Client: The target is a bacterial DUF3892 domain-containing protein. Where does the nanobody sit on it?

Target sequence: MADRPVRQTGKDRDGDITSLADEGQRWSPIPKWRAIQDIENGSHTYYVPWLSGRTEIRVITTATGAKHLRTDRDATTRNNLEDLPNP

Starting nanobody: QVQLQESGGGLVQAGGSLKLSCTASGLTFSRNNMGWFRQIARKKREFVASISSSGGTTNYLDSVKGRFIISRDDAKNTLYLQMNSLKPEDTAVYYCAAESVTRSGGFWSLRLYWGQGTQVTVSS

Predicted complex (target, then binder):
């Protein structure tokens, strides 16, 4: 039960993910801090099932030590500018 | 109510060509990324091709690159897949898909819509 498709997210005004969800699933919704814990301890993976290809949700640690969730298509701390809609 | 309806499937000999169409209703077609998937019996649905809402970005399964061409006609709410140099391995049910994203406040959601499928059979 490692892979969790994410079809909804909460976002703050800076565009950072605050929660992950997949309507109808027992694990959903889940706050950001729990998703980070799941990813870092290897309990679950989270991904966005885009039509053109899934993107993994990863934990990014900023220079100040703050942790954020980002998609796999953005290997940096910035959102990708490609076809995908801005979450 | 979103509806996607595929057409243009059929039986064709290896080396032949087919052009699939998918007409869409119940959505703002020009705002949707679109794609084609296929399913061979007893296997998982496989990505074939996608095209962005702007039409500027296309992606293809490696095994169909150079043989299949995805296109869209926003005026007709229609997605196309031109399939050339067909092989028996291309035999599958082909599905049209539309990607819809909605945003409300600080929340967004992704939904995929699927057509009913059209059978493509390539004989050797």
């Amino acid at each position: 039960m490692a892979d969790r498709p994410v079809r909804q997210t909460g976002k703050d005004r800076d565009g950072d993910i605050t929660s992950l969800a997949d309507e109808g699933q027992r694990w959903s919704p889940i706050p950001k801090w729990r998703a980070i814990q799941d990813i870092e301890n290897g309990s679950h993976t989270y991904y966005v099932p885009w039509l053109s290809g899934r993107t993994e949700i990863r934990v990014i640690t900023t220079a100040t030590g703050a942790k954020h969730l980002r998609t796999d298509r953005d290997a940096t701390t910035r959102n990708n500018l490609e076809d995908l809609p801005n979450p | 109510q979103v509806q996607l309806q595929e057409s243009g499937g059929g039986l064709v000999q290896a080396g032949g060509s087919l052009k699939l169409s998918c007409t869409a209703s119940g959505l703002t077609f020009s705002r949707n990324n679109m794609g084609w998937f296929r399913q061979i019996a007893r296997k998982k649905r496989e990505f074939v091709a996608s095209i962005s809402s702007s039409g500027g970005t296309t992606n293809y399964l490696d095994s169909v690159k150079g043989r299949f061409i995805i296109s869209r006609d926003d005026a007709k709410n229609t997605l196309y897949l031109q399939m050339n140099s067909l092989k028996p391995e291309d035999t599958a049910v082909y599905y049209c898909a539309a990607e819809s994203v909605t945003r409300s406040g600080g929340f967004w959601s992704l939904r995929l819509y699927w057509g009913q499928g059209t059978q493509v059979t390539v004989s050797s």

Consultant: The site combines a strand, R7 to K11, with loops around W50 and P85. All structures and binding outcomes here are computed predictions, and none comes from an experiment. Numbering runs sequentially along each chain, without an antibody scheme.

The binder's CDR3 loop makes most of the starting contacts. Its W108 and L110 form backbone hydrogen bonds with target T9 and R7, while its E99 and L112 join framework residue F37 around target L51.

Client: The first step changes the binder's N to K at position 33 and L to I at position 110. What happens?

Consultant: N33 grazes target L51, and L110 rests against target R7, P49 and W50. The variant ranks lower than the template, meaning the best design so far, so the template stays. No reliable pose emerges. Isoleucine branches close to the backbone and may fit poorly, but the lysine could also be responsible.

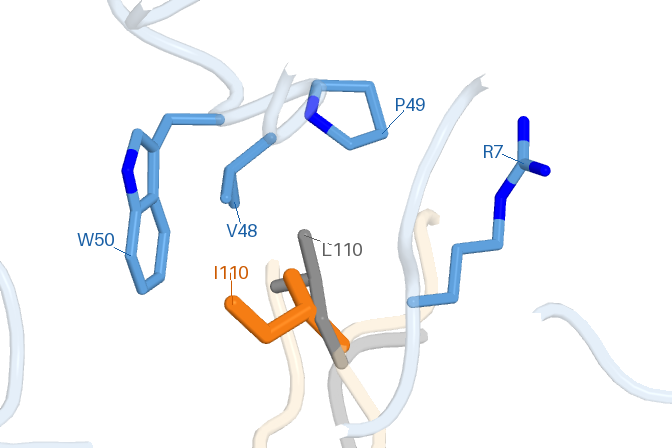
L to I at position 110, overlaid on the template's pose, with the old side chain gray, the new one orange and target R7, V48, P49 and W50 blue. Only one of the repeated predictions is pictured each time, with dashes for its possible hydrogen bonds; some don't hold up in repeat predictions, and the text doesn't count them.

Client: What about S to T at position 50 and L to F at position 110?

Consultant: Binder S50 touches target S52, and L110 lies between the target's strand and its W50 loop. Predicted affinity falls. The new contacts are uncertain, though a rigid ring may not fit where leucine does.

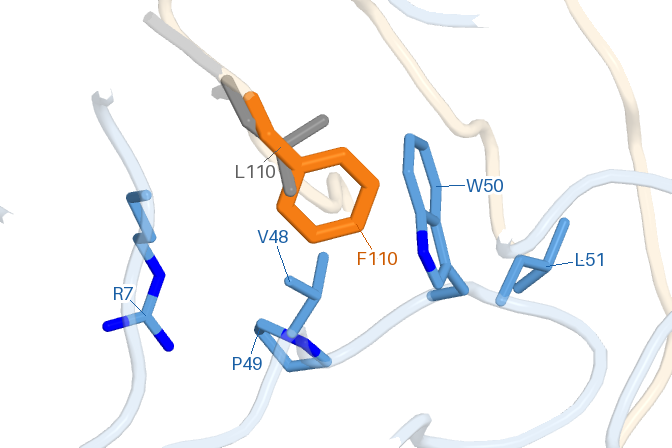
L to F at position 110, with target R7, V48, P49, W50 and L51.

Client: And S to N at position 52 with E to F at position 99?

Consultant: Binder S52 has no steady contact, while E99 lies against target W50 and L51 and hydrogen-bonds to the L51 backbone. This is a poorer predicted binder, with no dependable pose. A phenylalanine side chain cannot make that bond, which may explain the loss.

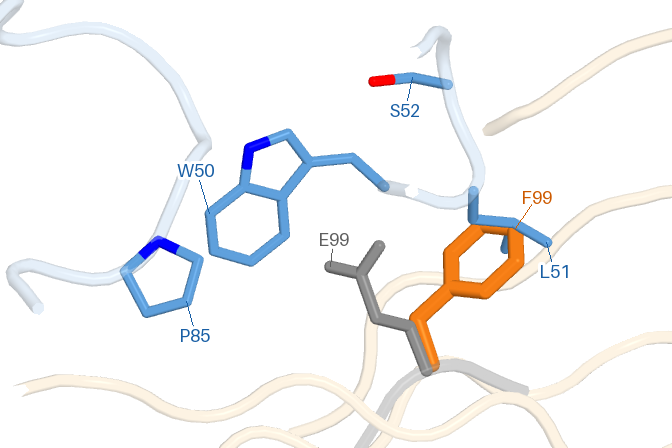
E to F at position 99, overlaid on the template's pose, with target W50, L51, S52 and P85.

Client: How does T to N at position 57 fare with L to W at position 110?

Consultant: T57 has no regular partner, whereas L110 meets target R7, P49 and W50. Computed binding goes down. The placement is unresolved, but tryptophan is plausibly too bulky for leucine's space.

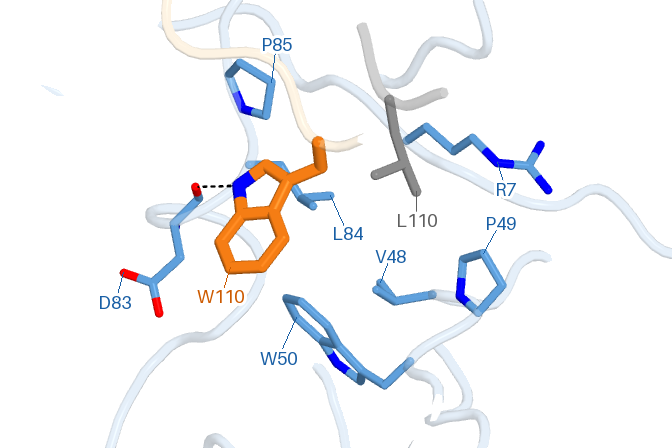
L to W at position 110, with target R7, V48, P49, W50 and D83 to P85.

Client: Suppose we take S to K at position 52 and L to E at position 110?

Consultant: Binder S52 is free of steady contacts, and L110 covers the rings of target P49 and W50. The pair is predicted to destabilize the complex, and no clear pose results. Burying a charge against those rings may cost more than target R7 can repay. Every variant at 110 carries a second replacement, however, so the case for leucine is only suggestive.

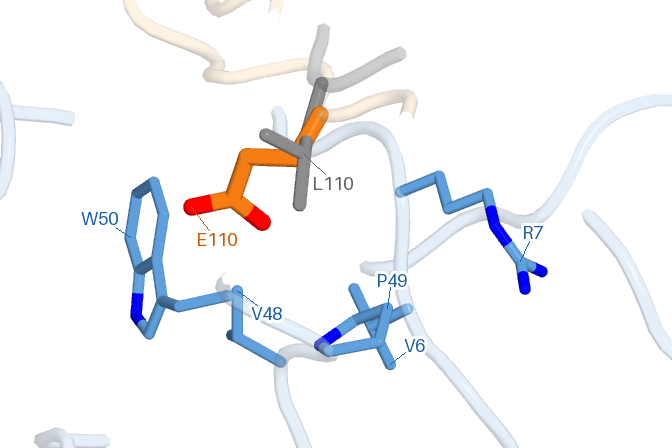
L to E at position 110, overlaid on the template's pose, with target V6, R7, V48, P49 and W50.

Client: What comes of V to F at position 101 and S to G at position 109?

Consultant: V101 sits against target P85, and S109 brushes target R7 and Q8. The variant ranks lower, and its contacts cannot be trusted. Phenylalanine might crowd the proline, or glycine might loosen the segment that pairs with the target's strand.

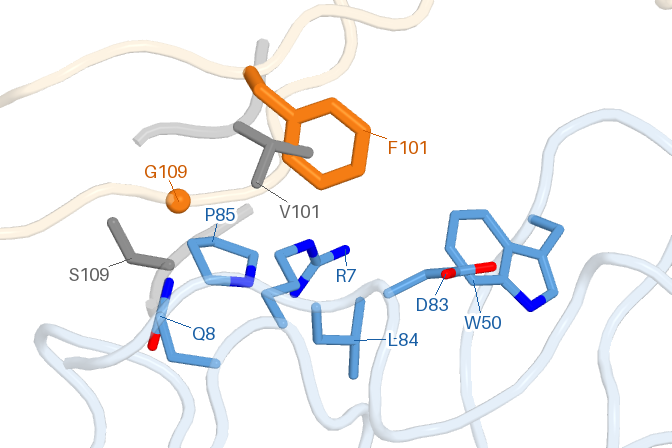
V to F at position 101 and S to G at position 109, with target R7, Q8, W50 and D83 to P85.

Client: And N to A at position 33 with S to L at position 50?

Consultant: N33 only skims target L51, and S50 touches target S52. Predicted affinity rises, and both replacements enter the template. A33 still skims L51, but binder L50 reaches both target L51 and S52, and binder A97 and W114 now meet L51 too. A more complete nonpolar enclosure of that leucine probably helps, though neither replacement is tested alone.

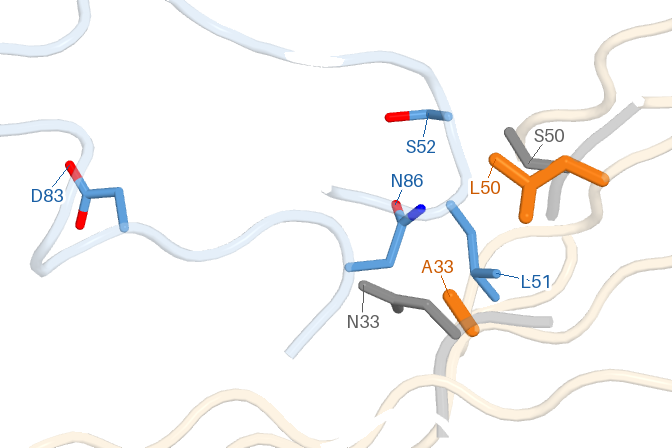
S to L at position 50 and N to A at position 33, with target L51, S52, D83 and N86.

Client: What about F to I at position 107 and L to H at position 112?

Consultant: In this template F107 lies on target G10, and L112 on target L51. Computed binding goes up sharply, making this the new template. The pose shifts, with I107 lightly touching target Q8, T9 and G10, and H112 still against L51. The binder may seat better overall, but the contacts do not explain so large a gain or show which replacement supplies it.

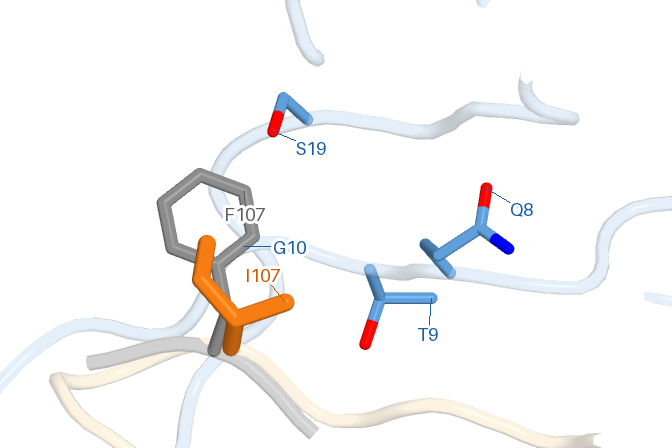
F to I at position 107, with target Q8, T9, G10 and S19.

Client: Next is S to E at position 109 with H to K at position 112. How does it compare?

Consultant: S109 grazes target R7 and Q8, and H112 flanks target L51. The variant ranks far lower and has no reliable pose. A flexible, charged lysine may be a poor neighbour for that leucine, although the glutamate could contribute.

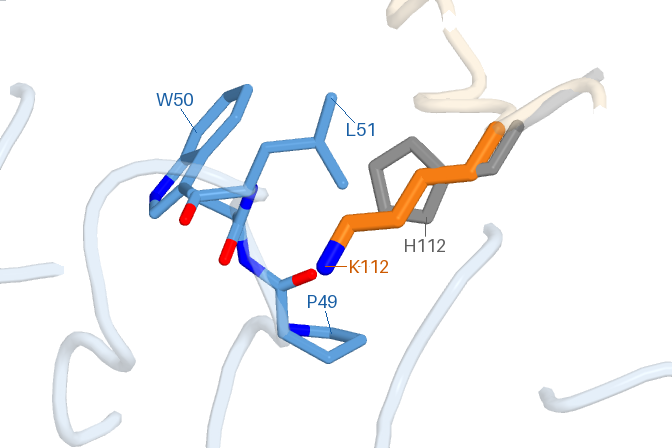
H to K at position 112, overlaid on the template's pose, with target P49, W50 and L51.

Client: And A to M at position 97 with E to L at position 99?

Consultant: Both old residues touch target L51, and E99 also bonds to its backbone and contacts target W50. Predicted affinity falls steeply. With the pose unresolved, I can only infer that methionine crowds L51 or that leucine forfeits a useful hydrogen bond.

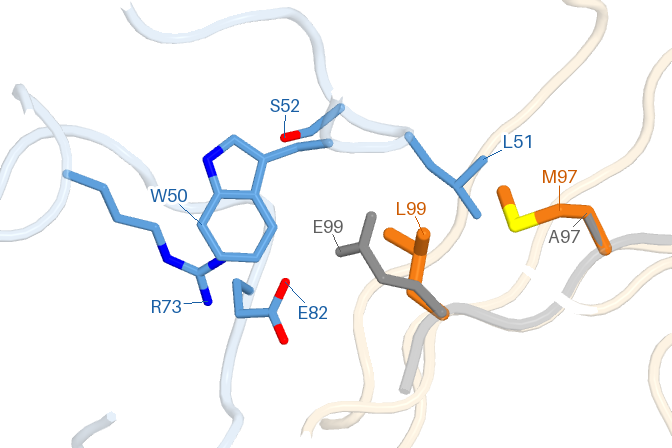
E to L at position 99 and A to M at position 97, overlaid on the template's pose, with target W50, L51, S52, R73 and E82.

Client: What follows from N to S at position 32 and L to G at position 50?

Consultant: N32 makes no lasting contact, while L50 leans on target L51 and S52. The result is a much poorer predicted binder whose placement is uncertain. Glycine has no side chain, so it probably opens the enclosure around L51.

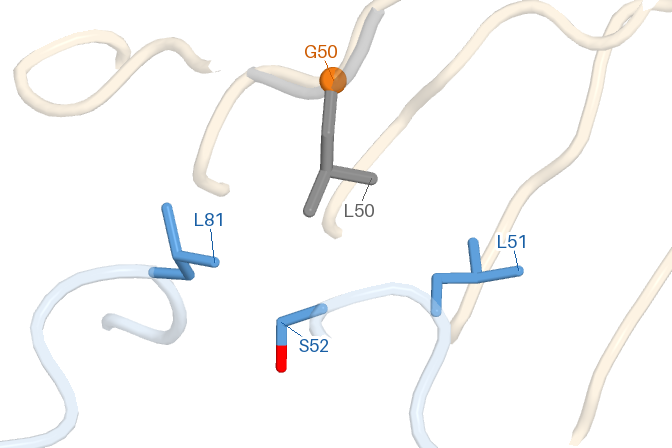
L to G at position 50, overlaid on the template's pose, with target L51, S52 and L81.

Client: How about T to S at position 57 and A to Y at position 97?

Consultant: T57 lacks a steady partner, and A97 sits against target L51. Computed binding drops a long way, leaving no trustworthy pose. Together with the methionine variant, this suggests that position 97 has room only for a small side chain.

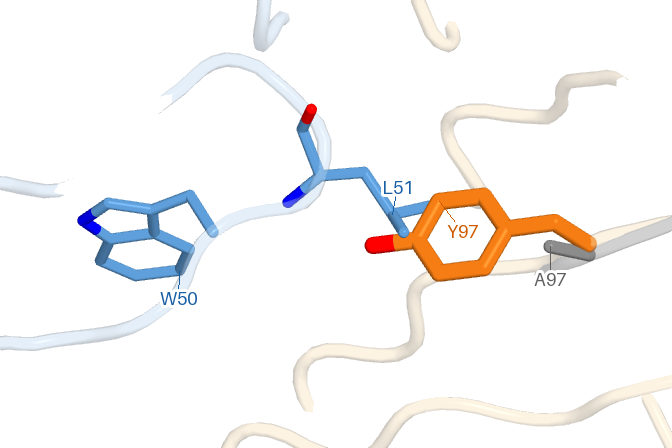
A to Y at position 97, overlaid on the template's pose, with target W50 and L51.

Client: Then E to T at position 99 with I to N at position 107?

Consultant: E99 contacts target W50 and bonds to the L51 backbone, while I107 skims target Q8 to G10. These replacements are predicted to destabilize the complex greatly, and the new contacts are unclear. Threonine is polar but may be too short to make glutamate's bond. The asparagine's share cannot be separated.

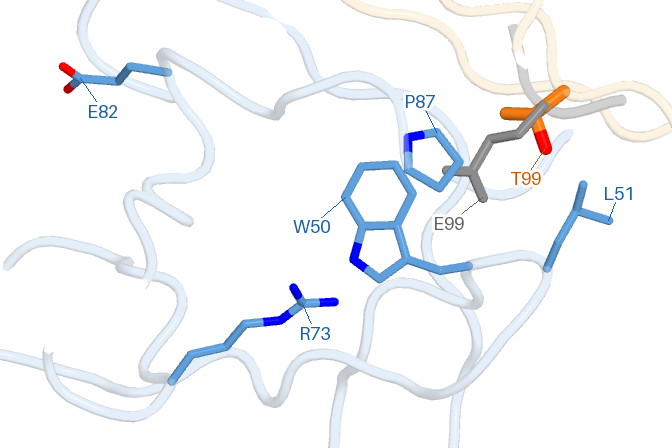
E to T at position 99, with target W50, L51, R73, E82 and P87.

Client: What about S to D at position 54 and R to P at position 103?

Consultant: Neither old residue touches the target consistently. The variant ranks lower. The new residues make no steady contact either, yet the pose shifts. Contacts offer no explanation, though proline might alter the shape of CDR3.

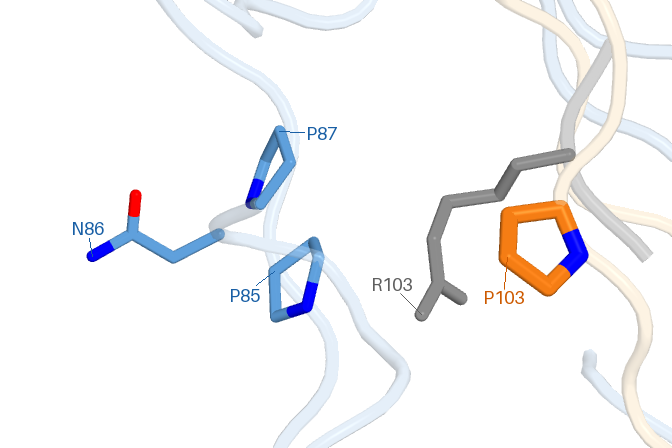
R to P at position 103, with target P85, N86 and P87.

Client: And S to G at position 54 with H to W at position 112?

Consultant: S54 has no regular partner, and H112 rests on target L51. Predicted affinity falls sharply. Yet W112 touches target P49 and L51 and hydrogen-bonds to the P49 backbone, and binder W108 gains contact with target P85. The pose also shifts, so the larger ring may win local contacts at the expense of the overall fit.

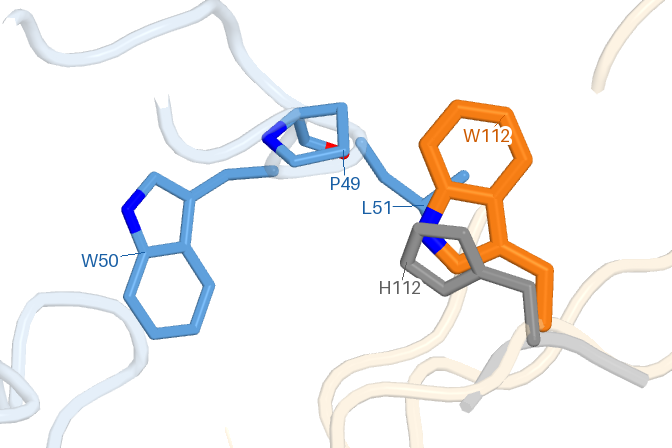
H to W at position 112, with target P49, W50 and L51.

Client: What happens with G to Y at position 35 and R to I at position 103?

Consultant: Neither G35 nor R103 engages the target steadily. This is a better predicted binder, and it becomes the template. Y35 lies against target L51 and S52 and hydrogen-bonds to the latter's backbone, while binder L50 loses both contacts. I103 and V101 meet target P85, binder S52 reaches target D83, and W108 reaches target N86. Tyrosine seems to take over L50's role and add a polar bond, while isoleucine suits proline's nonpolar ring. Either or both could account for the gain.

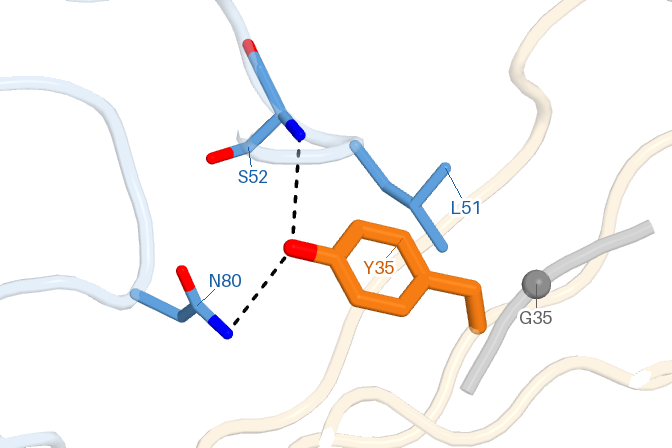
G to Y at position 35, with target L51, S52 and N80.

Client: How about S to I at position 54 and G to S at position 55?

Consultant: S54 now hydrogen-bonds to target D83, and G55 has no steady contact. Computed binding goes down. I54 touches target L81 instead, and S55 finds no partner. The nonpolar contact probably fails to repay the lost bond between hydroxyl and carboxylate.

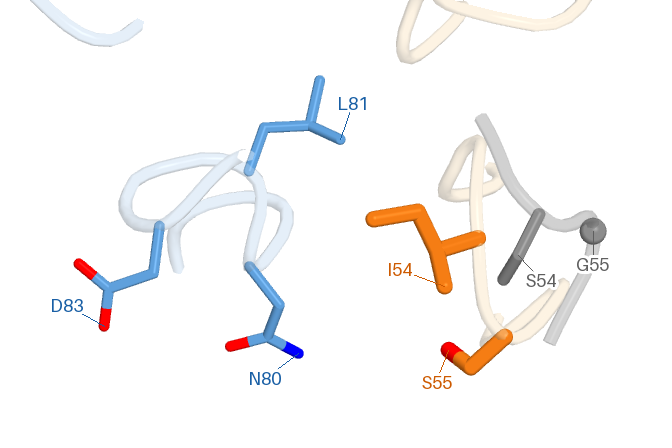
S to I at position 54 and G to S at position 55, with target N80, L81 and D83.

Client: And Y to G at position 35 with G to N at position 106?

Consultant: Y35 engages target L51 and S52, while G106 pairs backbone to backbone with target K11. The variant ranks lower. N106 keeps that pairing and adds bonding and packing with K11, and binder L50 returns to L51. However, G35 makes no steady contact, and W108 loses target N86 and P87. This supports a role for the tyrosine, though the asparagine may itself disturb CDR3.

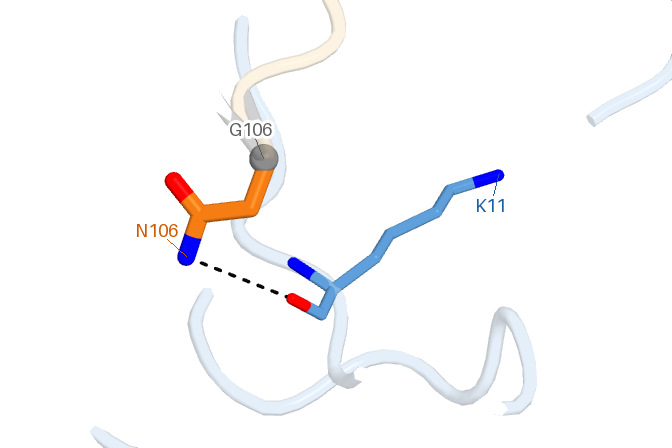
G to N at position 106, with target K11.

Client: Which design is best overall?

Consultant: The template from step 16, which ranks far higher than the start. It carries A33, Y35, L50, I103, I107 and H112, and its interface is modelled with confidence.

Final nanobody: QVQLQESGGGLVQAGGSLKLSCTASGLTFSRNAMYWFRQIARKKREFVALISSSGGTTNYLDSVKGRFIISRDDAKNTLYLQMNSLKPEDTAVYYCAAESVTISGGIWSLRHYWGQGTQVTVSS

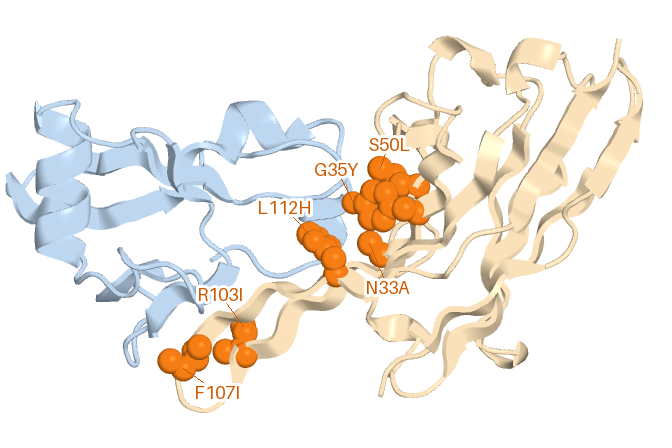
The whole final complex, with the target pale blue, the binder pale orange and side chains that differ from the start as orange spheres.

Client: So what does this target want from a binder?

Consultant: The predictions favor a snug enclosure for target L51, built from binder Y35, F37, H112 and W114, with E99 and Y35 hydrogen-bonding to that loop's backbone. They also favor backbone pairing of binder G106, W108 and L110 with target K11, T9 and R7. There the leucine covers target P49 and W50, and the tryptophan bridges the strand and the target's C-terminal end.

Target P85 appears to suit aliphatic side chains at binder positions 101 and 103. Target D83 takes hydrogen bonds from serines at 52 and 54, and binder N59 bonds to the backbone of target R78.

The predictions argue against bulk at 97, lysine or tryptophan at 112, glycine at 35 or 50, and replacing E99 or L110. Because the replacements come in pairs, these preferences remain inferences. Added contacts alone do not ensure higher predicted affinity, so judge each replacement by what happens across the whole interface.